# Side chains at the interface: a minibinder for a TlpA family reductase

Target, a TlpA family protein disulfide reductase from Eubacteriales: MAPDFTLEDLDGNKVSLSDYRGKIVFLNFWATWCIYCVQEMPDLESANRKLAEVGDAVIVTVNQMEDRDTVRKFMEDNKLTLPVLMDFTGEVNYIYGAVGIPLTYVIDKDGSVYGRIPGRTNEETILKIAEALRNGNDDTENADDR

Starting design, a minibinder of 77 residues: QLSPLEEVAKAMAEAYGADKYEYYEEEEDDEPALVVRLFKGDEPIEFRIFMGGDEDDPEFFEKLLKFVRHYARKLAQ

Structure prediction before any mutation:
């Protein structure tokens, strides 16, 4: 089971990982100073829009120990709309062992960890994983052939 | 003079309380990574760090050091 946590978003609203039960969660750890994190953001943005069209998965980002104003300006300047949770103290980073970033955890609808993507990812990978989990979660007899 | 990569490894070792450390670079999926091994007794703990920036840029390097020190201190607890 992925460790639960509660962080504030950019607007100060409290968000827990457990609030996302029923959805596949791609939990992405990043910082504005991390070039590989920044390079993957357009793909994450595009993927999240497509995931929202289906409605069963979401990308949620966790920012590593930066202040809210820095991150808000970064998101605005880059026209990003991804959810951002603020790990001001680095405690969630520590719990998840995210010493190398970017890092994306893939968390199934029941909160179990399906897997991890260390380093940069892209839209194609995100969408393929979501599709694979979606088919497995449907428990159809045809899922065995994929 | 220590290279930027060795400075990262040393900072982690000091924050963790390691008796010794090893480091080397490797490339995985065309992304360079720093591998750091920290020894506290016989069994090493190994870390893979995707640098994600220019280690010769003082602003980037300061943030990277702060980040790895924080993580290593938490691990030592």

The target site consisted mostly of loops, including an aromatic residue, W33, and a run of small and nonpolar residues from G97 to P102. Binder helix 2 lay against target W33, M65, V99 and the helical E91, N93 and Y94. Binder strand 3 covered target V99, G100, P118 and G119, while strand 2 reached target Y36 and R120.

All structures and binding outcomes here are computer predictions, not measurements. Each trial made one substitution in the current lead, the best design up to that point.

## 1. L64Q

The substitution L64Q in binder helix 2 came out behind in the prediction. L64 had packed against target W33, and the glutamine variant could not be placed reliably on the target. A polar amide is probably a poorer neighbour for this part of the indole ring than leucine.

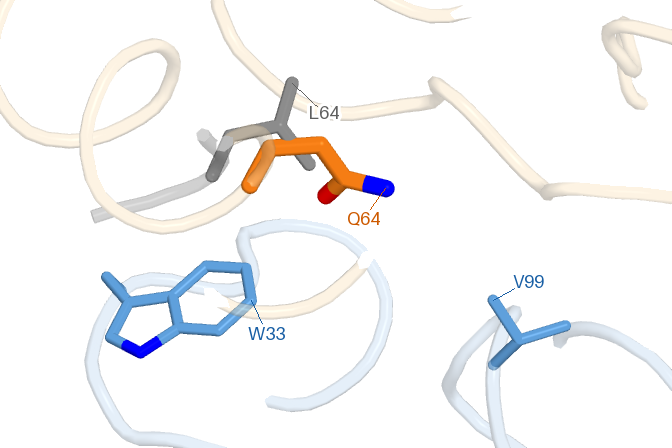
Binder L64Q beside target W33 and V99, with the old side chain gray, the new one orange and target residues blue. The close-ups each come from a single predicted structure, whose polar contacts are dashed; only those that persist from model to model count as bonds in the text.

## 2. K63R

With K63R, also in binder helix 2, the modelled interaction got weaker. K63 had rested on target W33, whereas the variant had no dependable binding arrangement. Both residues are positive, so the difference may lie in shape: lysine ends in a small amine, arginine in a broad guanidinium group.

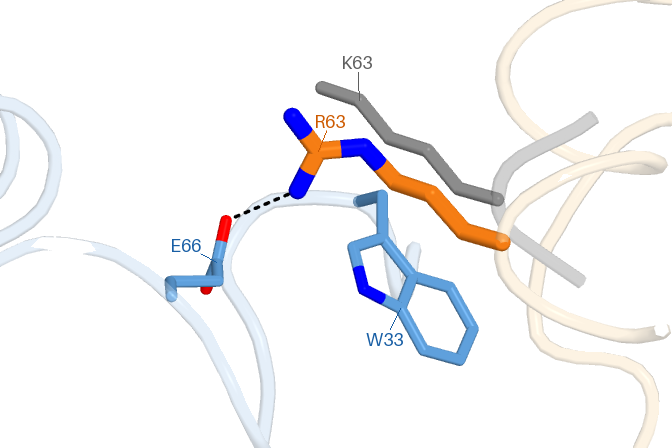
Binder K63R with target W33 and E66.

## 3. H70F

H70F in binder helix 2 left the prediction about level and was not kept. Histidine had touched target M65 and hydrogen-bonded to the backbone of target T89. Phenylalanine lay against target G90 and E91 instead, and binder F67 gained contact with target A98. The new packing may have offset what was lost.

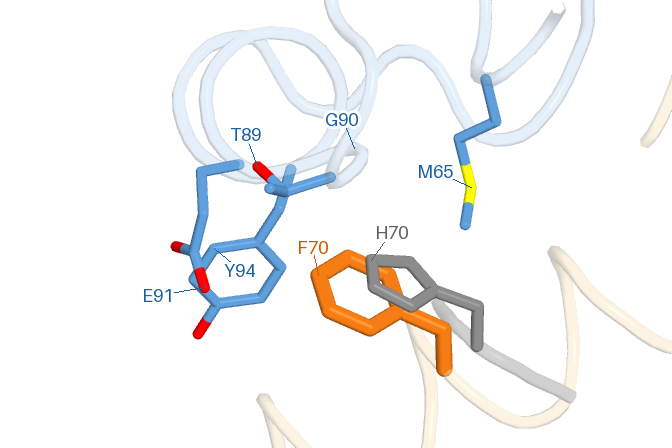
Binder H70F among target M65, T89, G90, E91 and Y94.

## 4. F67E

Predicted binding was essentially unchanged by F67E in binder helix 2, so the starting design remained the current lead. F67 had contacted target W33, Q64, M65, N93 and V99. Glutamate touched W33 and hydrogen-bonded to the backbone of target I101, but the binder sat differently on the target. The tie therefore does not show that the original site tolerated a charge.

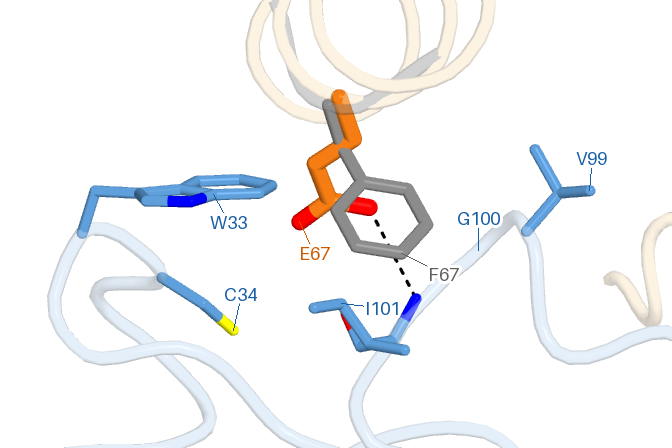
Binder F67E near target W33, V99 and I101, with the old binder laid onto the new pose.

## 5. F60H

F60H in binder helix 2 came out far ahead in the prediction and became the current lead. Histidine preserved phenylalanine's packing on target W33 and added a hydrogen bond to that residue's backbone. A ring with polar nitrogens plausibly suits a spot offering both aromatic surface and a backbone partner.

Other shifts may have contributed. Binder F50 reached target Y36, binder F67 exchanged target M65 for I101, and binder D54 replaced G52 in bonding to the backbone of target I35.

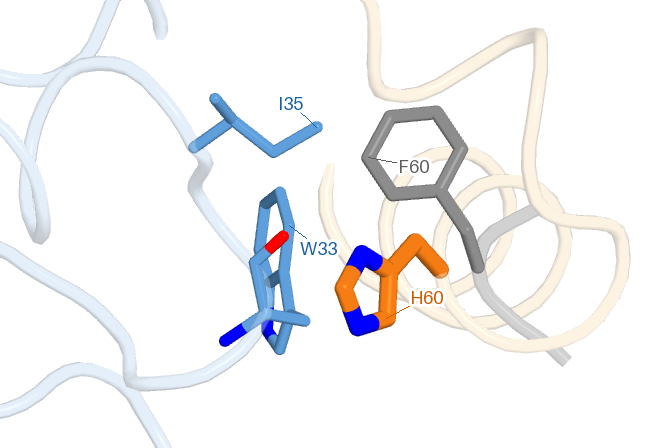
Binder F60H with target W33 and I35.

## 6. L64Q

Repeated with H60 in place, L64Q was expected to reduce affinity sharply. Binder L64 had again been lying on target W33, and again the variant found no convincing placement. Losses in two backgrounds suggest a need for a nonpolar side chain here.

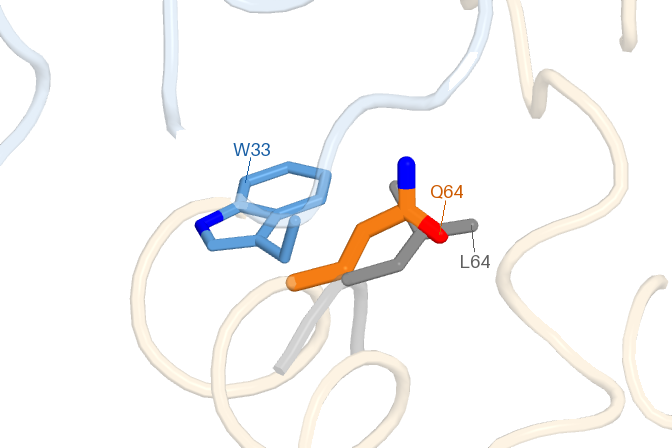
Binder L64Q next to target W33.

## 7. I49V

The modelled interaction weakened with I49V in binder strand 3. Isoleucine had reached target V99, but valine, one carbon smaller, made no consistent target contact. Binder V68 also lost its contact with V99, although binder D54 gained packing on target I35. The shorter side chain apparently left V99 less well covered.

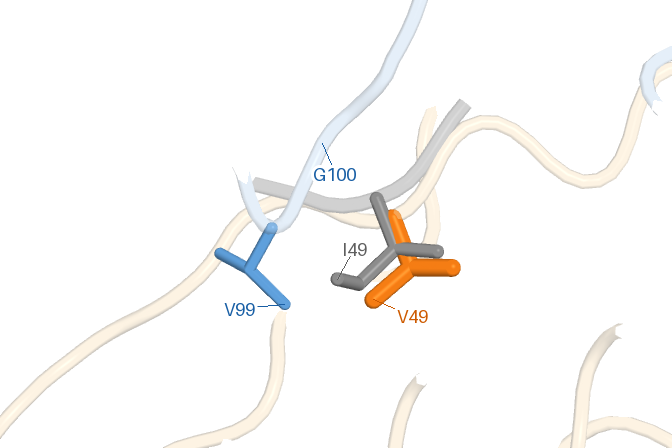
Binder I49V with target V99 and G100.

## 8. F50L

F50L in binder strand 3 fell far behind in the prediction. The ring had spanned target Y36, G100, I101, P118 and G119, while leucine only grazed G100, I101, P102 and G119. Among other shifts, binder F67 lost target I101 and binder V68 lost target V99. Glycines leave their backbone accessible, and a flat ring probably covers such a surface better than a branched chain.

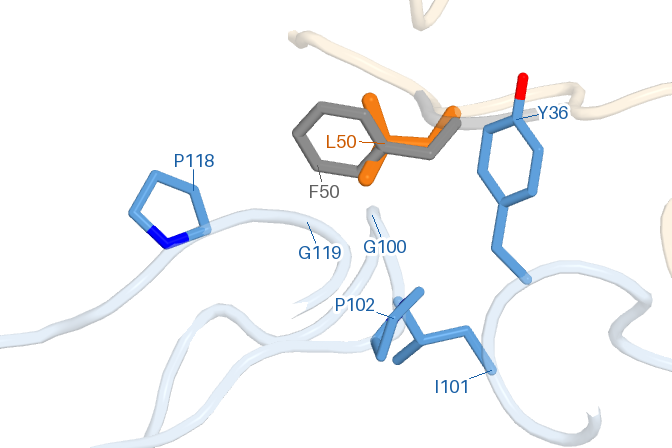
Binder F50L among target Y36, G100, I101, P102, P118 and G119.

## 9. F47R

A much weaker modelled interaction followed F47R in binder strand 3. F47 had packed against target V99, whereas arginine found no stable partner. The binder shifted, separating its F50 from target Y36 and G119 and breaking the bond from its D54 to target I35. Putting a charge in this nonpolar cluster seems to have disturbed the wider interface.

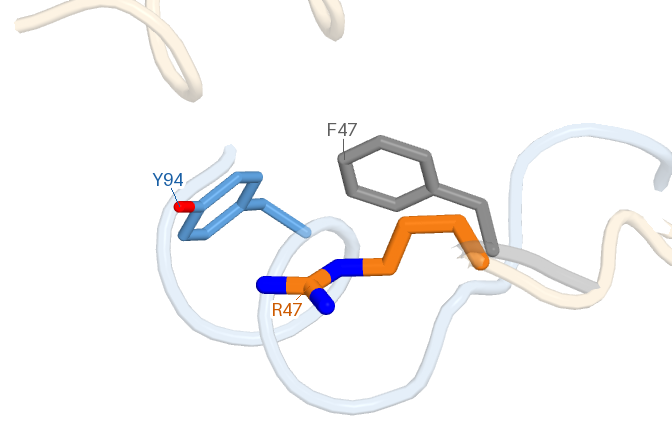
Binder F47R near target Y94, with the old binder laid onto the new pose.

## 10. F50Y

F50Y finished roughly even with the current lead in the prediction and was not carried forward. Tyrosine retained the contacts with target Y36, G100, P118 and G119, though not I101. Taken with the leucine result, this suggests that the aromatic ring mattered at binder position 50, with no evident benefit from a hydroxyl.

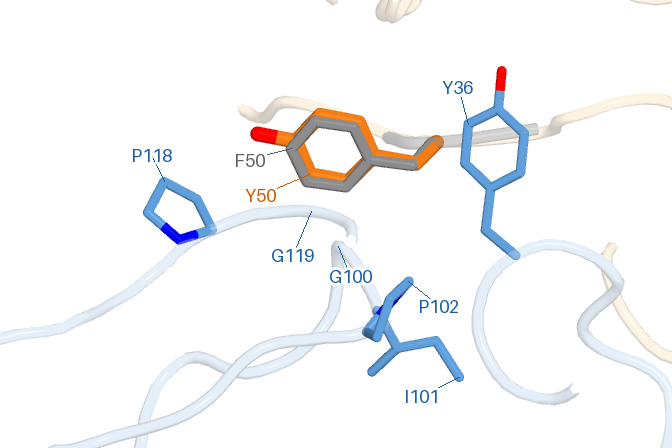
Binder F50Y among target Y36, G100, I101, P102, P118 and G119.

## 11. P32L

P32L in binder strand 2 was expected to enhance affinity, and it joined H60 in the current lead. Proline had only brushed target Y36, while the leucine backbone hydrogen-bonded to it. Proline lacks an amide hydrogen and restricts the chain, so the benefit may have come from freeing the backbone. The backbone of binder D30 also gained a bond to target R120, while binder H60 lost its bond to target W33.

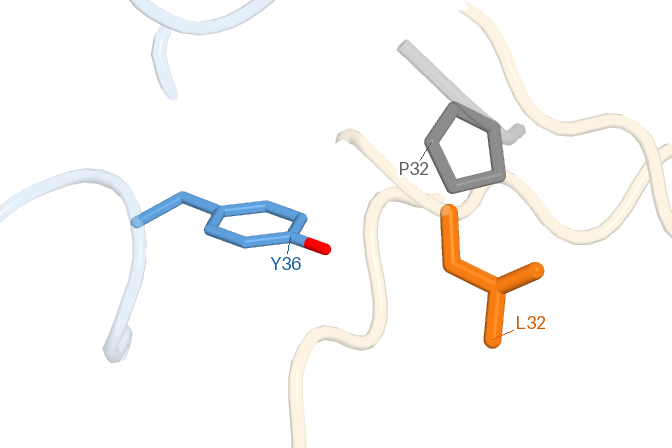
Binder P32L beside target Y36.

## 12. D54R

The binder loop substitution D54R came out far behind in the prediction. Aspartate had hydrogen-bonded to the backbone of target I35, and the arginine variant gave no trustworthy complex. A short carboxylate can accept a bond from a backbone amide, a role that a long, positive donor is unlikely to fill.

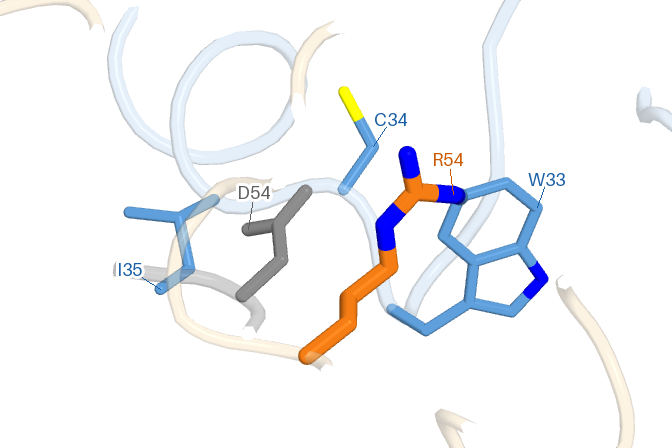
Binder D54R with target W33, C34 and I35.

## 13. H70R

With H70R, the modelled interaction became much weaker. Arginine still touched target M65 but lacked histidine's bond to the T89 backbone. Binder F67 traded target I101 for M65, and binder H60 regained its bond to target W33. Phenylalanine had earlier given up the T89 bond at no clear cost, so arginine's charge or length is the likelier cause.

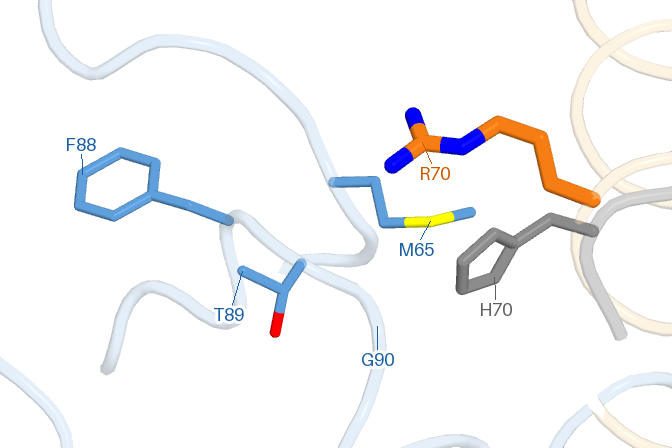
Binder H70R with target M65, F88, T89 and G90.

## 14. I49F

I49F was expected to reduce affinity greatly. Phenylalanine contacted target V99 as isoleucine had, but binder V68 lost V99, and binder F67 lost target W33 and I101 while gaining M65. Binder H60 recovered its bond to W33. The larger ring may have crowded helix 2. Since valine also lost ground, position 49 appears to need a close fit in size.

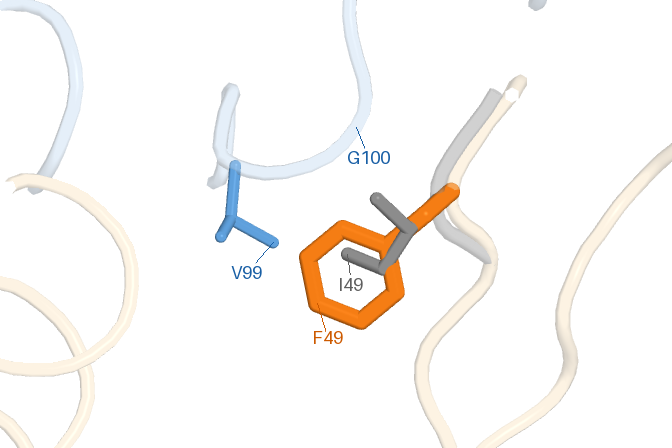
Binder I49F with target V99 and G100.

## 15. K63R

Tried on the current lead, K63R again trailed in the prediction. This time arginine lay on target W33 just as lysine had, while binder V68 lost target V99 and binder F67 gained target M65. The contacts at position 63 itself do not explain the loss.

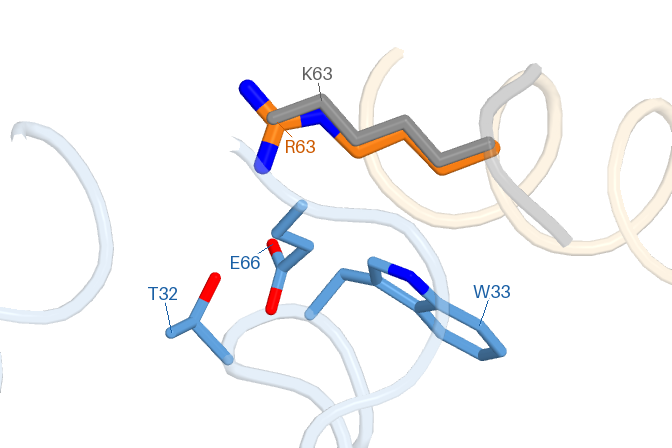
Binder K63R with target T32, W33 and E66.

## 16. E31Q

The modelled interaction got stronger with E31Q in binder strand 2, and the substitution was kept. Like glutamate, glutamine packed against target Y36, G119 and R120 and hydrogen-bonded to the R120 backbone, but the salt bridge to R120 was gone. No new contact accounts for the gain. Possibly the neutral amide cost less to remove from water, outweighing the lost ion pair.

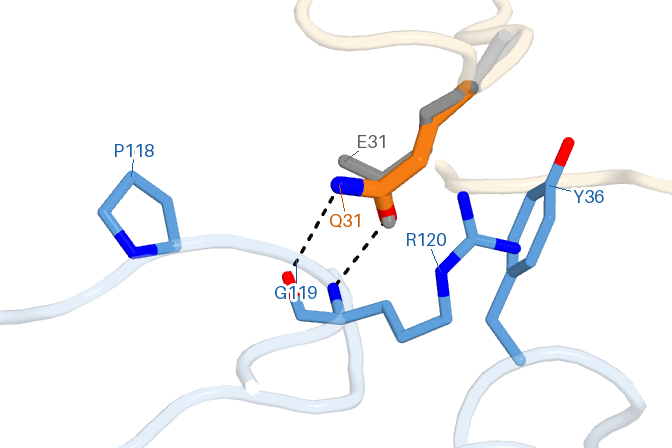
Binder E31Q with target Y36, P118, G119 and R120.

## The final design

The best design combined F60H, P32L and E31Q and came out far ahead of the start in the prediction.

Final sequence: QLSPLEEVAKAMAEAYGADKYEYYEEEEDDQLALVVRLFKGDEPIEFRIFMGGDEDDPEHFEKLLKFVRHYARKLAQ

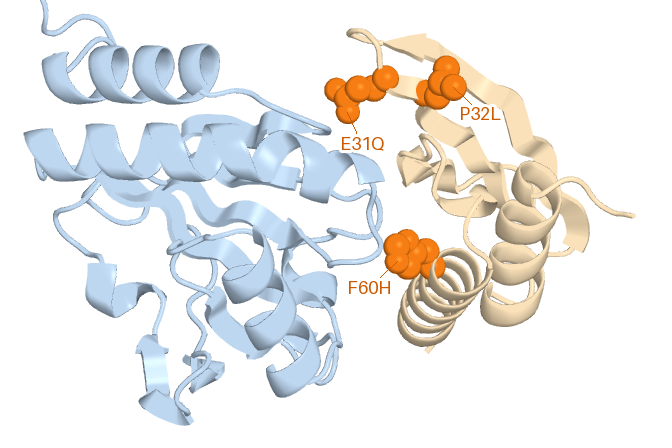
The whole final complex, with the target pale blue, the binder pale orange and the side chains changed by E31Q, P32L and F60H as orange spheres.

## What this target wants from a binder

The predictions favor close packing around target W33 and V99. At W33, they prefer binder histidine to phenylalanine at 60, lysine to arginine at 63, and leucine to glutamine at 64. At V99, they favor binder F47 and a mid-sized I49. Binder F67 bridged both patches, although glutamate matched it in a different pose. Binder V68, Y71, K74 and L75 extended the interface over target V99, Y94 and E91 but were never varied.

Elsewhere, the predictions favor an aromatic ring at binder position 50 over target G100 and G119, and aspartate at 54 beside the target I35 backbone. Near target Y36 and R120, they prefer neutral glutamine at binder position 31 and leucine over proline at 32, probably for its backbone. Histidine and phenylalanine fared alike at binder position 70.

The changes to avoid, by these predictions, are arginine at binder positions 47, 54, 63 and 70, a polar amide at 64, a smaller or bulkier residue at 49, and loss of the ring at 50.